The target is a PRD domain-containing protein from Lactobacillus gigeriorum, possibly a single domain of it. The binding site is mostly helical, with hydrophobic patches bordered by polar side chains and loops.

Target: MVLLLSKNAKDLLEKIHDSSLYLKVISFVQGLIDKNQLEPTEIQEKVLVNHLIEMVGRAKNGTALEEVDPVIFSNVSNSSLELADKVVKYIEKNIGKLSESEKYVLSIHFENMIIN

Starting nanobody: QVQLQESGGGLVQAGGSLRLSCAASGRADYTLLVGWFRQAPGKEREFVAAIFPLSGRLKYVDSVKGRFTISRDNSKNTVYLEMNSLKPEDTAVYYCGAIVYTTDSGGKGSYYQYWGQGTQVTVSS

Folding the sequences together gives this model.
């Protein structure tokens, strides 16, 4: 389970001097995926892992994700938003601040994992 | 850079049908969400229907369920909204909106939000 996201992270993290915080966030998110019985496809894992690496980088560097118009996210379920909020809070507690846009953008990844 | 262009709006009698199209041009690695939103005079833009292409999942606002159908033709890079049993309260400017994900040459991923210019739908009683 954790190995699928970590496998996709391997190439992206090899150029990073200290990847421990990145791997901690990836493992936390894998745990949420497992606990909530989500079944991401290989493409969904790849896109999510890339996003998580960029999120951690933004938190470490104090940079902000570009602001998004919230209406486009109005169809995202509360469950996906709650999962995204847990990840944001985990990163903010352990690494650094994130803009509110981070919750909305990450929630799309969880929403895409909901089975039709 | 992605550009979205809506078409298919017009004037129709209550009970009638229209088909809206949203043609996308430009490059994106993945489309994470694409859908239809509408804005009636004096109101905020609201969600109508969406596709989450990585899963194929469809969502609709309750007021259009059973009447509207969203679909996607990947070969034409086009999303459709089939609108049936139209009511005067469906009168609005309909916008196509999308969230896309694109990597640069260094592998860095970025998200972009795009909107079309809108197409007017008017349903007379």
């Amino acid at each position: 389970m954790v190995l699928l996201l970590s496998k996709n992270a391997k190439d992206l993290l090899e150029k990073i001097h200290d990847s421990s915080l990145y791997l901690k966030v990836i493992s936390f998110v894998q745990g949420l995926i497992d606990k909530n019985q989500l079944e991401p496809t290989e493409i969904q894992e790849k896109v999510l892992v890339n996003h998580l690496i960029e999120m951690v980088g933004r938190a470490k560097n104090g940079t902000a994700l570009e602001e998004v118009d919230p209406v486009i996210f109005s169809n995202v379920s509360n469950s996906s938003l709650e999962l995204a909020d847990k990840v944001v809070k985990y990163i903010e507690k352990n690494i650094g601040k994130l803009s509110e846009s981070e919750k909305y953008v990450l929630s799309i990844h969880f929403e895409n994992m909901i089975i039709n | 850079q992605v550009q979205l262009q809506e078409s298919g709006g017009g004037l129709v009698q209550a009970g009638g049908s229209l088909r809206l199209s949203c043609a996308a041009s430009g490059r994106a690695d993945y489309t994470l969400l694409v859908g239809w939103f509408r804005q009636a005079p004096g109101k905020e833009r609201e969600f109508v229907a969406a596709i989450f292409p990585l899963s194929g999942r469809l969502k609709y606002v309750d007021s259009v369920k059973g009447r509207f159908t969203i679909s996607r033709d990947n070969s034409k890079n086009t999303v459709y909204l089939e609108m049936n049993s139209l009511k005067p309260e469906d009168t609005a400017v309909y916008y196509c909106g999308a969230i896309v994900y694109t990597t640069d040459s260094g592998g860095k991923g970025s998200y972009y939000q795009y909107w079309g210019q809108g197409t007017q739908v008017t349903v007379s009683s």

Numbering runs sequentially along each chain and follows no antibody scheme. All structures and binding effects here are computed, not measured.

## Candidate 1

R57T and K59A replace two CDR2 residues that form salt bridges with target Glu111. For this binder, the pair is predicted to hinder binding. Thr57 makes no lasting contact and Ala59 only grazes target Asn75, so leaving Glu111 without either partner is the likely cost.

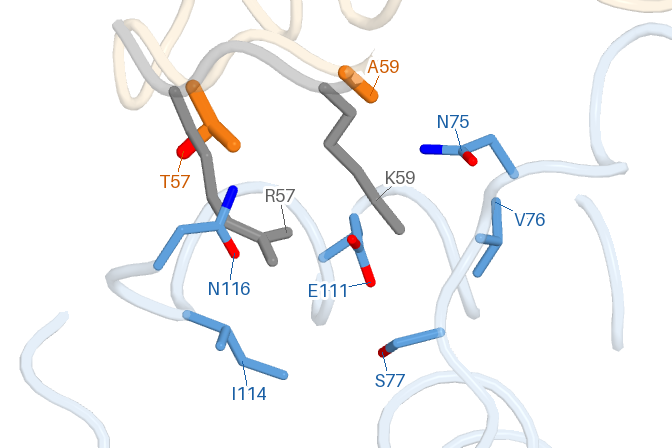
R57T and K59A near target Asn75 and Glu111, with old side chains gray, new ones orange and target residues blue. These views use one predicted model apiece and draw its polar contacts as dashes; the discussion ignores those that don't recur across predictions.

## Candidate 2

F52H replaces a CDR2 ring resting on target Asn75, Glu111 and Asn112, while G107L replaces a CDR3 glycine whose backbone hydrogen-bonds to target Asn50. The computed verdict is strongly destabilizing for binding. No reliable pose emerges, so contacts cannot explain the loss.

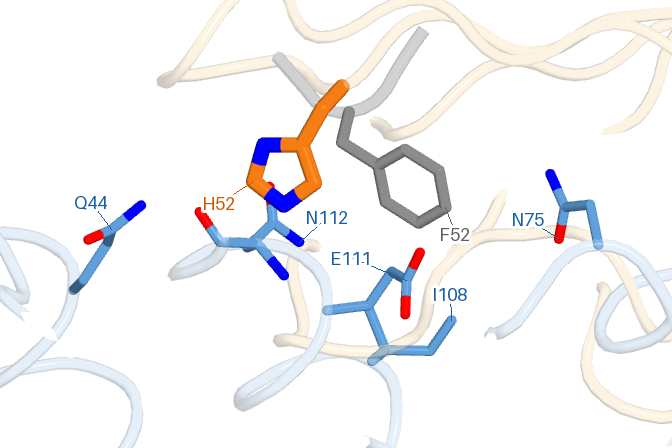
F52H, overlaid on the earlier pose, near target Asn75, Glu111 and Asn112.

## Candidate 3

F52Y adds a hydroxyl to the same ring, and G56Y enlarges a glycine with no lasting target contact. Once both are in the sequence, predicted affinity is much lower. The pose is again uncertain; either mutation might crowd CDR2.

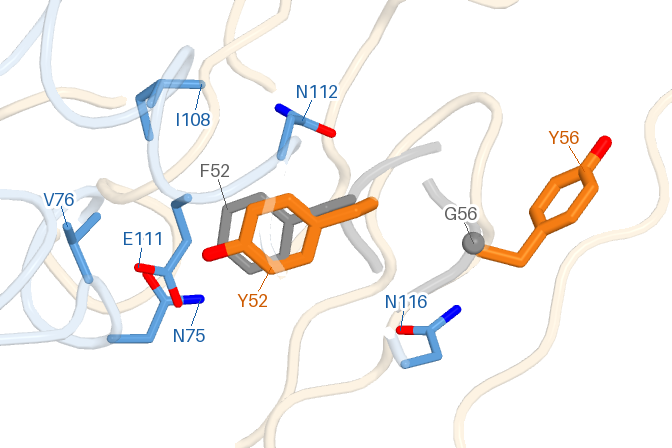
F52Y and G56Y, overlaid on the earlier pose, near target Glu111, Asn112 and Asn116.

## Candidate 4

G107P alters the glycine bonded to target Asn50, and Y111T shortens a CDR3 tyrosine lying against target Val105. Should both be adopted, the target is expected to be held about equally tightly. Pro107 only brushes target Leu12 and Asn50, but Thr111 still reaches Val105, suggesting that neither the hydrogen bond nor the ring is essential.

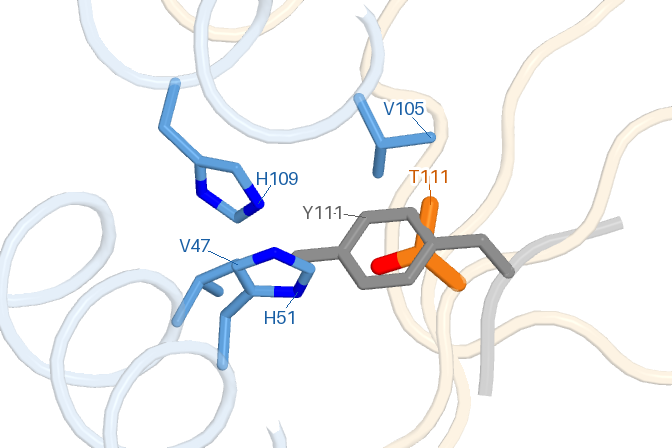
Y111T near target His51, Val105 and His109.

## Candidate 5

G109S changes another CDR3 glycine whose backbone bonds to target Asn50. For this binder, it is predicted to be roughly binding-neutral. Ser109 bonds through its backbone to target Glu54 instead, perhaps offsetting the loss of the Asn50 bonds from binder positions 107 and 109.

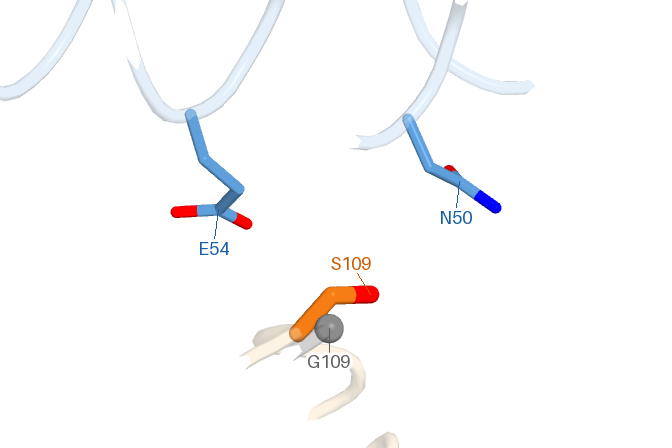
G109S near target Asn50 and Glu54.

## Candidate 6

L54S replaces a CDR2 leucine that touches target Gln44 and Asn112 and backbone-bonds to Gln44; G56K changes the noncontacting glycine nearby. The computed verdict is destabilizing for binding. Ser54 engages only Asn112, and Lys56 finds no partner. Lost Gln44 contact or a less flexible loop could be responsible.

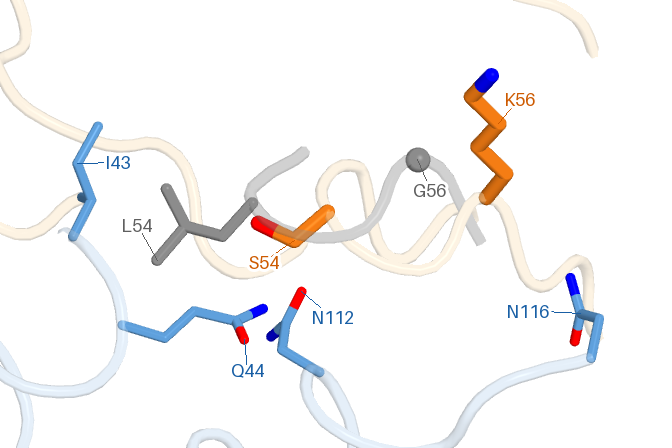
L54S and G56K near target Gln44 and Asn112.

## Candidate 7

L32F enlarges a CDR1 leucine that meets target Ile108 and backbone-bonds to Asn112, while F52A removes the ring beside target Glu111 and Asn112. With both in the sequence, predicted affinity is lower. Phe32 adds contacts with target Val47 and His109, but Ala52 touches only Ile115, and neighboring CDR2 contacts loosen. The CDR1 gains apparently cannot compensate.

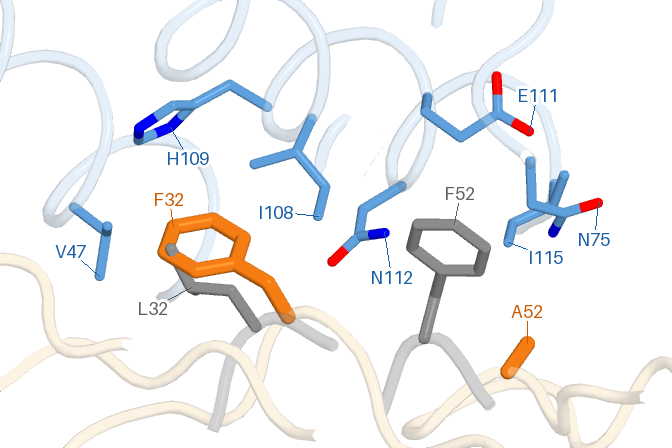
L32F and F52A near target Val47, Ile108, His109, Asn112 and Ile115.

## Candidate 8

Q113T shortens a CDR3 glutamine that touches target Asp69 and Ile72 and bonds to the Asp69 backbone. Should it be adopted, the modelled grip stays about the same. Thr113 keeps only the Ile72 contact, so the hydrogen bond seems dispensable.

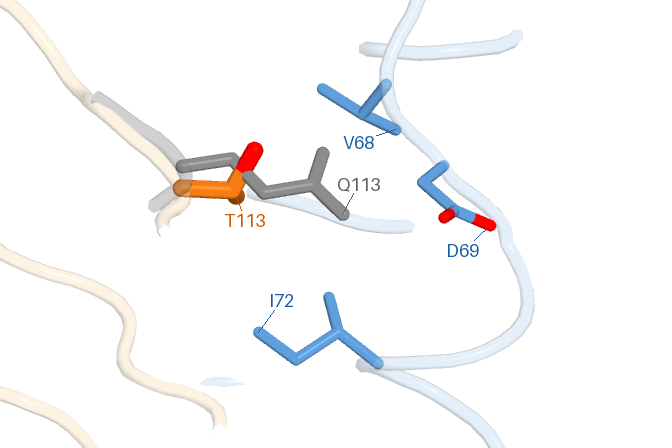
Q113T near target Asp69 and Ile72.

## Candidate 9

Y30D replaces a CDR1 tyrosine covering target Ile43 and Val47, and K108I replaces a CDR3 lysine beside target Glu54. For this binder, the pair is predicted to hinder binding. Neither new residue holds a contact. Aspartate plausibly suits the hydrophobic patch poorly, while isoleucine offers the glutamate no complementary charge.

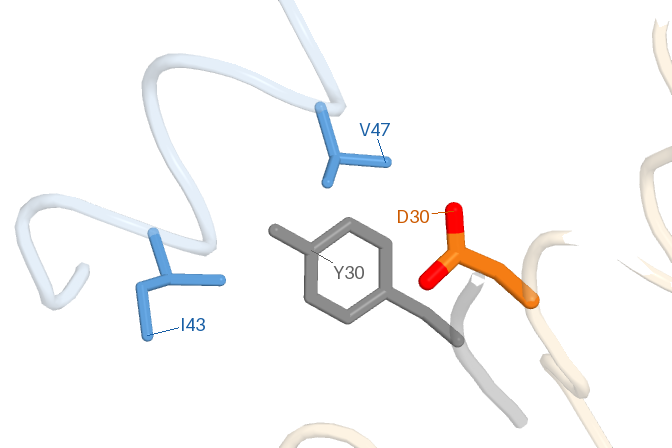
Y30D near target Ile43 and Val47.

## Candidate 10

G109N returns to a glycine backbone-bonded to target Asn50. The computed verdict is approximately neutral for binding. Asn109 rests against Asn50, although the bonds from binder positions 107 and 109 disappear, again suggesting that they contribute little.

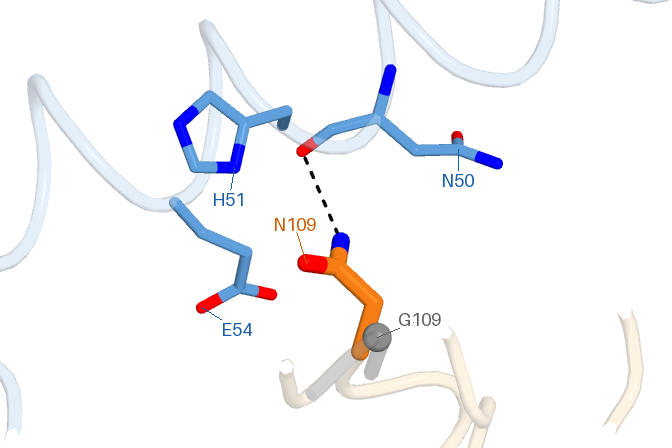
G109N near target Asn50 and Glu54.

## Candidate 11

S55Y replaces a CDR2 serine bonded to the backbone of target Asn112, and A98Y enlarges a CDR3 alanine that grazes target Ile72. Once both are present, predicted affinity is lower. Tyr55 touches target Ile115 instead, Tyr98 gains nothing, and binder Leu33 and Leu54 each lose an interaction. The added bulk may displace its neighbors.

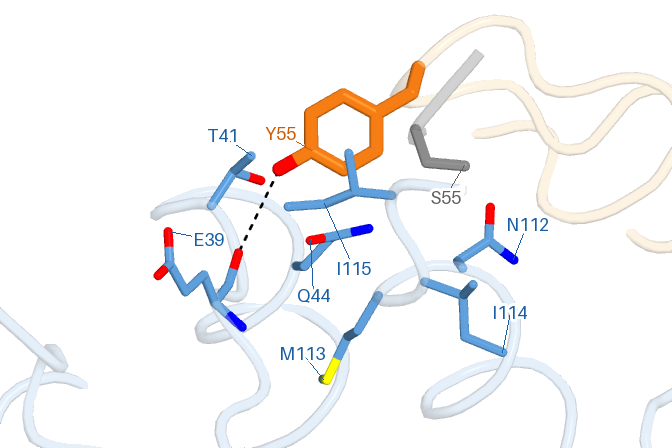
S55Y near target Gln44, Asn112 and Ile115.

## Candidate 12

K59T replaces the lysine that pairs with target Glu111 and bonds to the Asn75 backbone. Should it be adopted, the target is expected to be held about as tightly. Thr59 still hydrogen-bonds to Asn75, and binder Arg57 retains its salt bridge, which may be enough for Glu111.

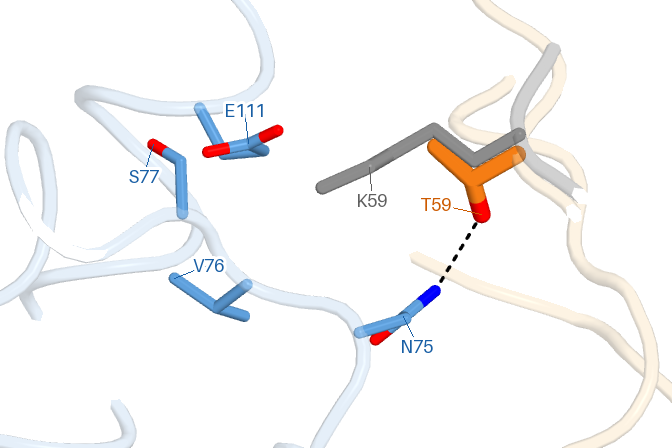
K59T near target Asn75 and Glu111.

## Candidate 13

I99F changes a CDR3 isoleucine nestled against target Ile72 and Phe73. For this binder, it is predicted to help binding, and the candidate becomes the best design so far. Phe99 gives up Ile72 but spans target Phe73, Val105 and Ile108, probably burying more of this hydrophobic surface.

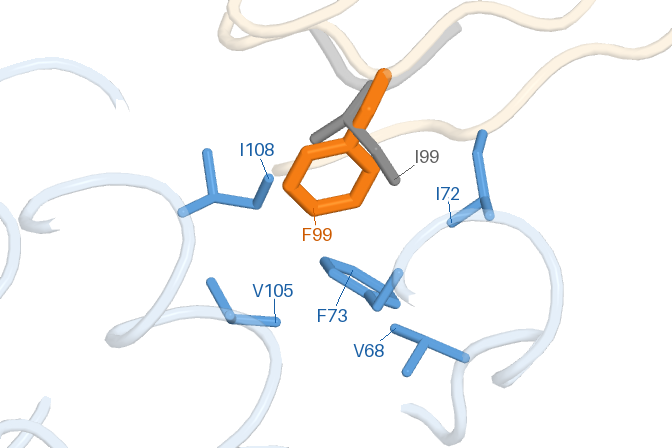
I99F near target Ile72, Phe73, Val105 and Ile108.

## Candidate 14

With Phe99 retained, Y101R replaces a CDR3 tyrosine on target Val47, and Q113T replaces the glutamine now touching target Val68 and Asp69. The computed verdict is stabilizing for binding, and both carry forward into the best design so far. Arg101 forms a salt bridge with target Glu54, while Thr113, Leu33 and Phe99 of the binder all contact target Ile72. Q113T alone was neutral earlier, which points to the salt bridge, though Y101R is never tested separately.

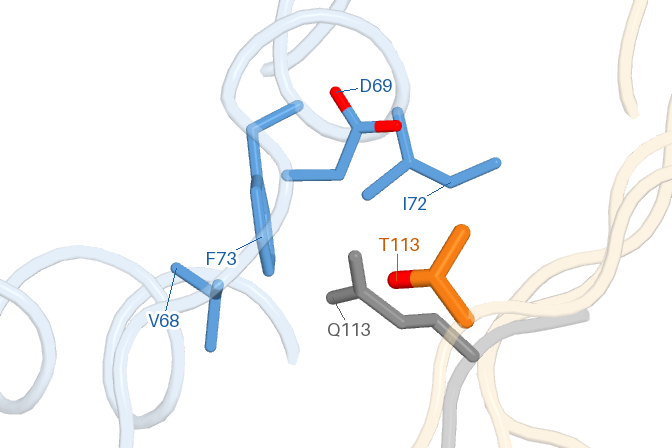
Q113T near target Val68, Asp69 and Ile72.

## Candidate 15

F99Y adds a hydroxyl to the ring now touching target Ile72, Phe73, Val105 and Ile108. Once it is in the sequence, predicted affinity is lower than for the best design so far. Tyr99 loses Val105 and Ile108, probably because a polar group is costly to bury among them.

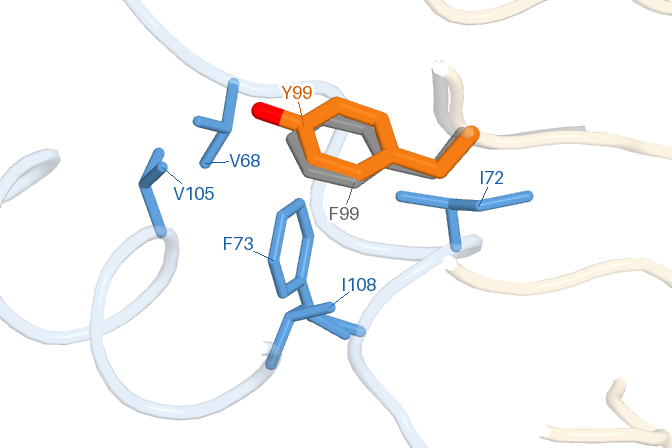
F99Y near target Ile72, Phe73, Val105 and Ile108.

## Candidate 16

L32I alters the leucine that meets target Ile108 and backbone-bonds to Asn112, while K59E reverses the charge paired with target Glu111. Should both be adopted, the target is expected to be held far more weakly. Ile32 keeps Ile108 but loses the hydrogen bond, and Glu59 only grazes target Asn75. Since threonine was tolerated at position 59, repulsion from Glu111 is a likelier cause than the missing salt bridge alone, though L32I may also contribute.

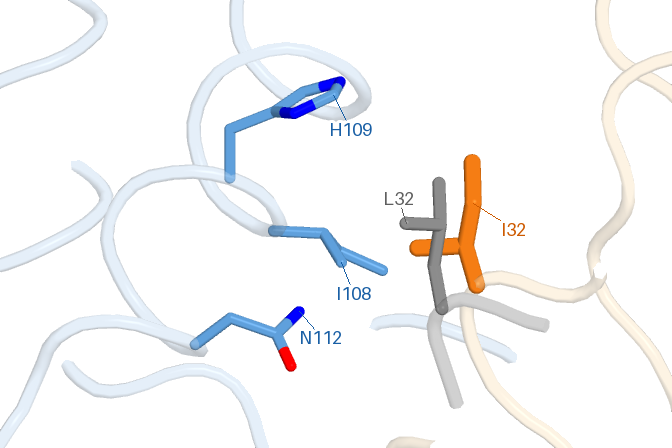
L32I near target Ile108, His109 and Asn112.

## Candidate 17

L54V shortens the leucine that now touches and backbone-bonds to target Gln44 and Asn112. F99L replaces the ring among target Ile72, Phe73, Val105 and Ile108. For this binder, the pair is predicted to help binding, and both are kept. Val54 touches only Gln44, Leu99 retains all its partners except Val105, and binder Arg101 gains target Val47. The contacts do not readily explain the improvement, and neither mutation can be credited alone.

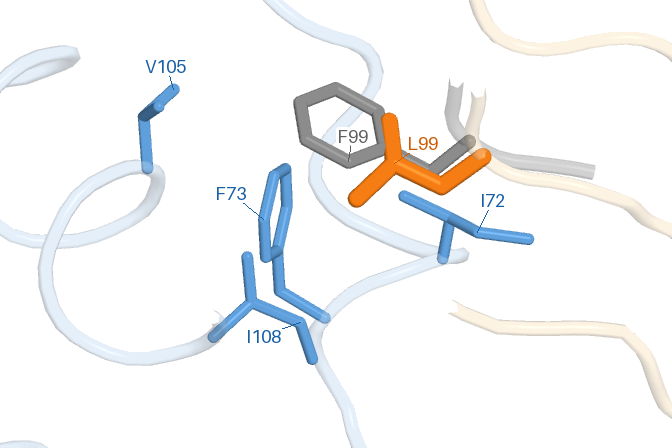
F99L near target Ile72, Phe73, Val105 and Ile108.

## What the target favors

Candidate 17 is the best overall, carrying L54V, I99L, Y101R and Q113T relative to the start. Its predicted binding is far better than that of the starting nanobody, and its modelled interface is confident.

Final design: QVQLQESGGGLVQAGGSLRLSCAASGRADYTLLVGWFRQAPGKEREFVAAIFPVSGRLKYVDSVKGRFTISRDNSKNTVYLEMNSLKPEDTAVYYCGALVRTTDSGGKGSYYTYWGQGTQVTVSS

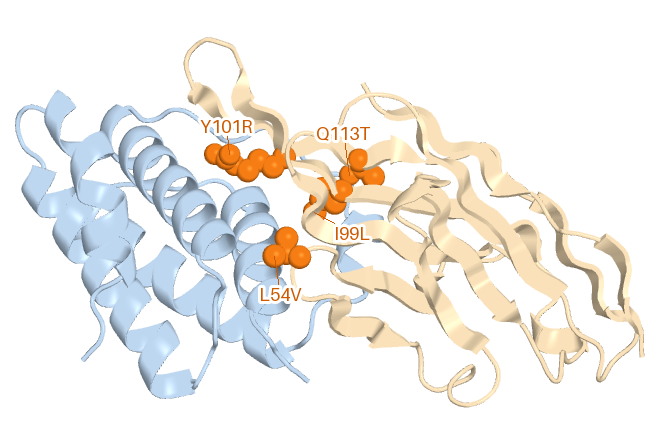
The final complex, with the target pale blue, the binder pale orange and side chains that differ from the start as orange spheres.

The predictions favor a nonpolar side chain, leucine or phenylalanine, at binder position 99, facing target Ile72, Phe73 and Ile108. Binder Leu32, Leu33, Thr113 and the framework residues Phe37 and Trp115 extend this cover across target Val71, Ile72 and Ile108. Binder Tyr30 and Val54 rest on target Val47 and Gln44, respectively, and Phe52 lies against target Glu111 and Asn112.

Around this core, the predictions favor positive charge opposite the target's glutamates: binder Arg101 for Glu54, and Arg57 for Glu111, supported by lysine or a hydrogen-bonding threonine at position 59. Binder positions 109 and 113 tolerate the polar replacements tried.

A hydroxyl on the ring at position 99 is disfavored. On the evidence of paired mutations only, it also seems best to avoid acidic residues at binder positions 30 and 59, losing both Glu111 salt bridges, replacing Phe52, or enlarging Ser55 and Gly56.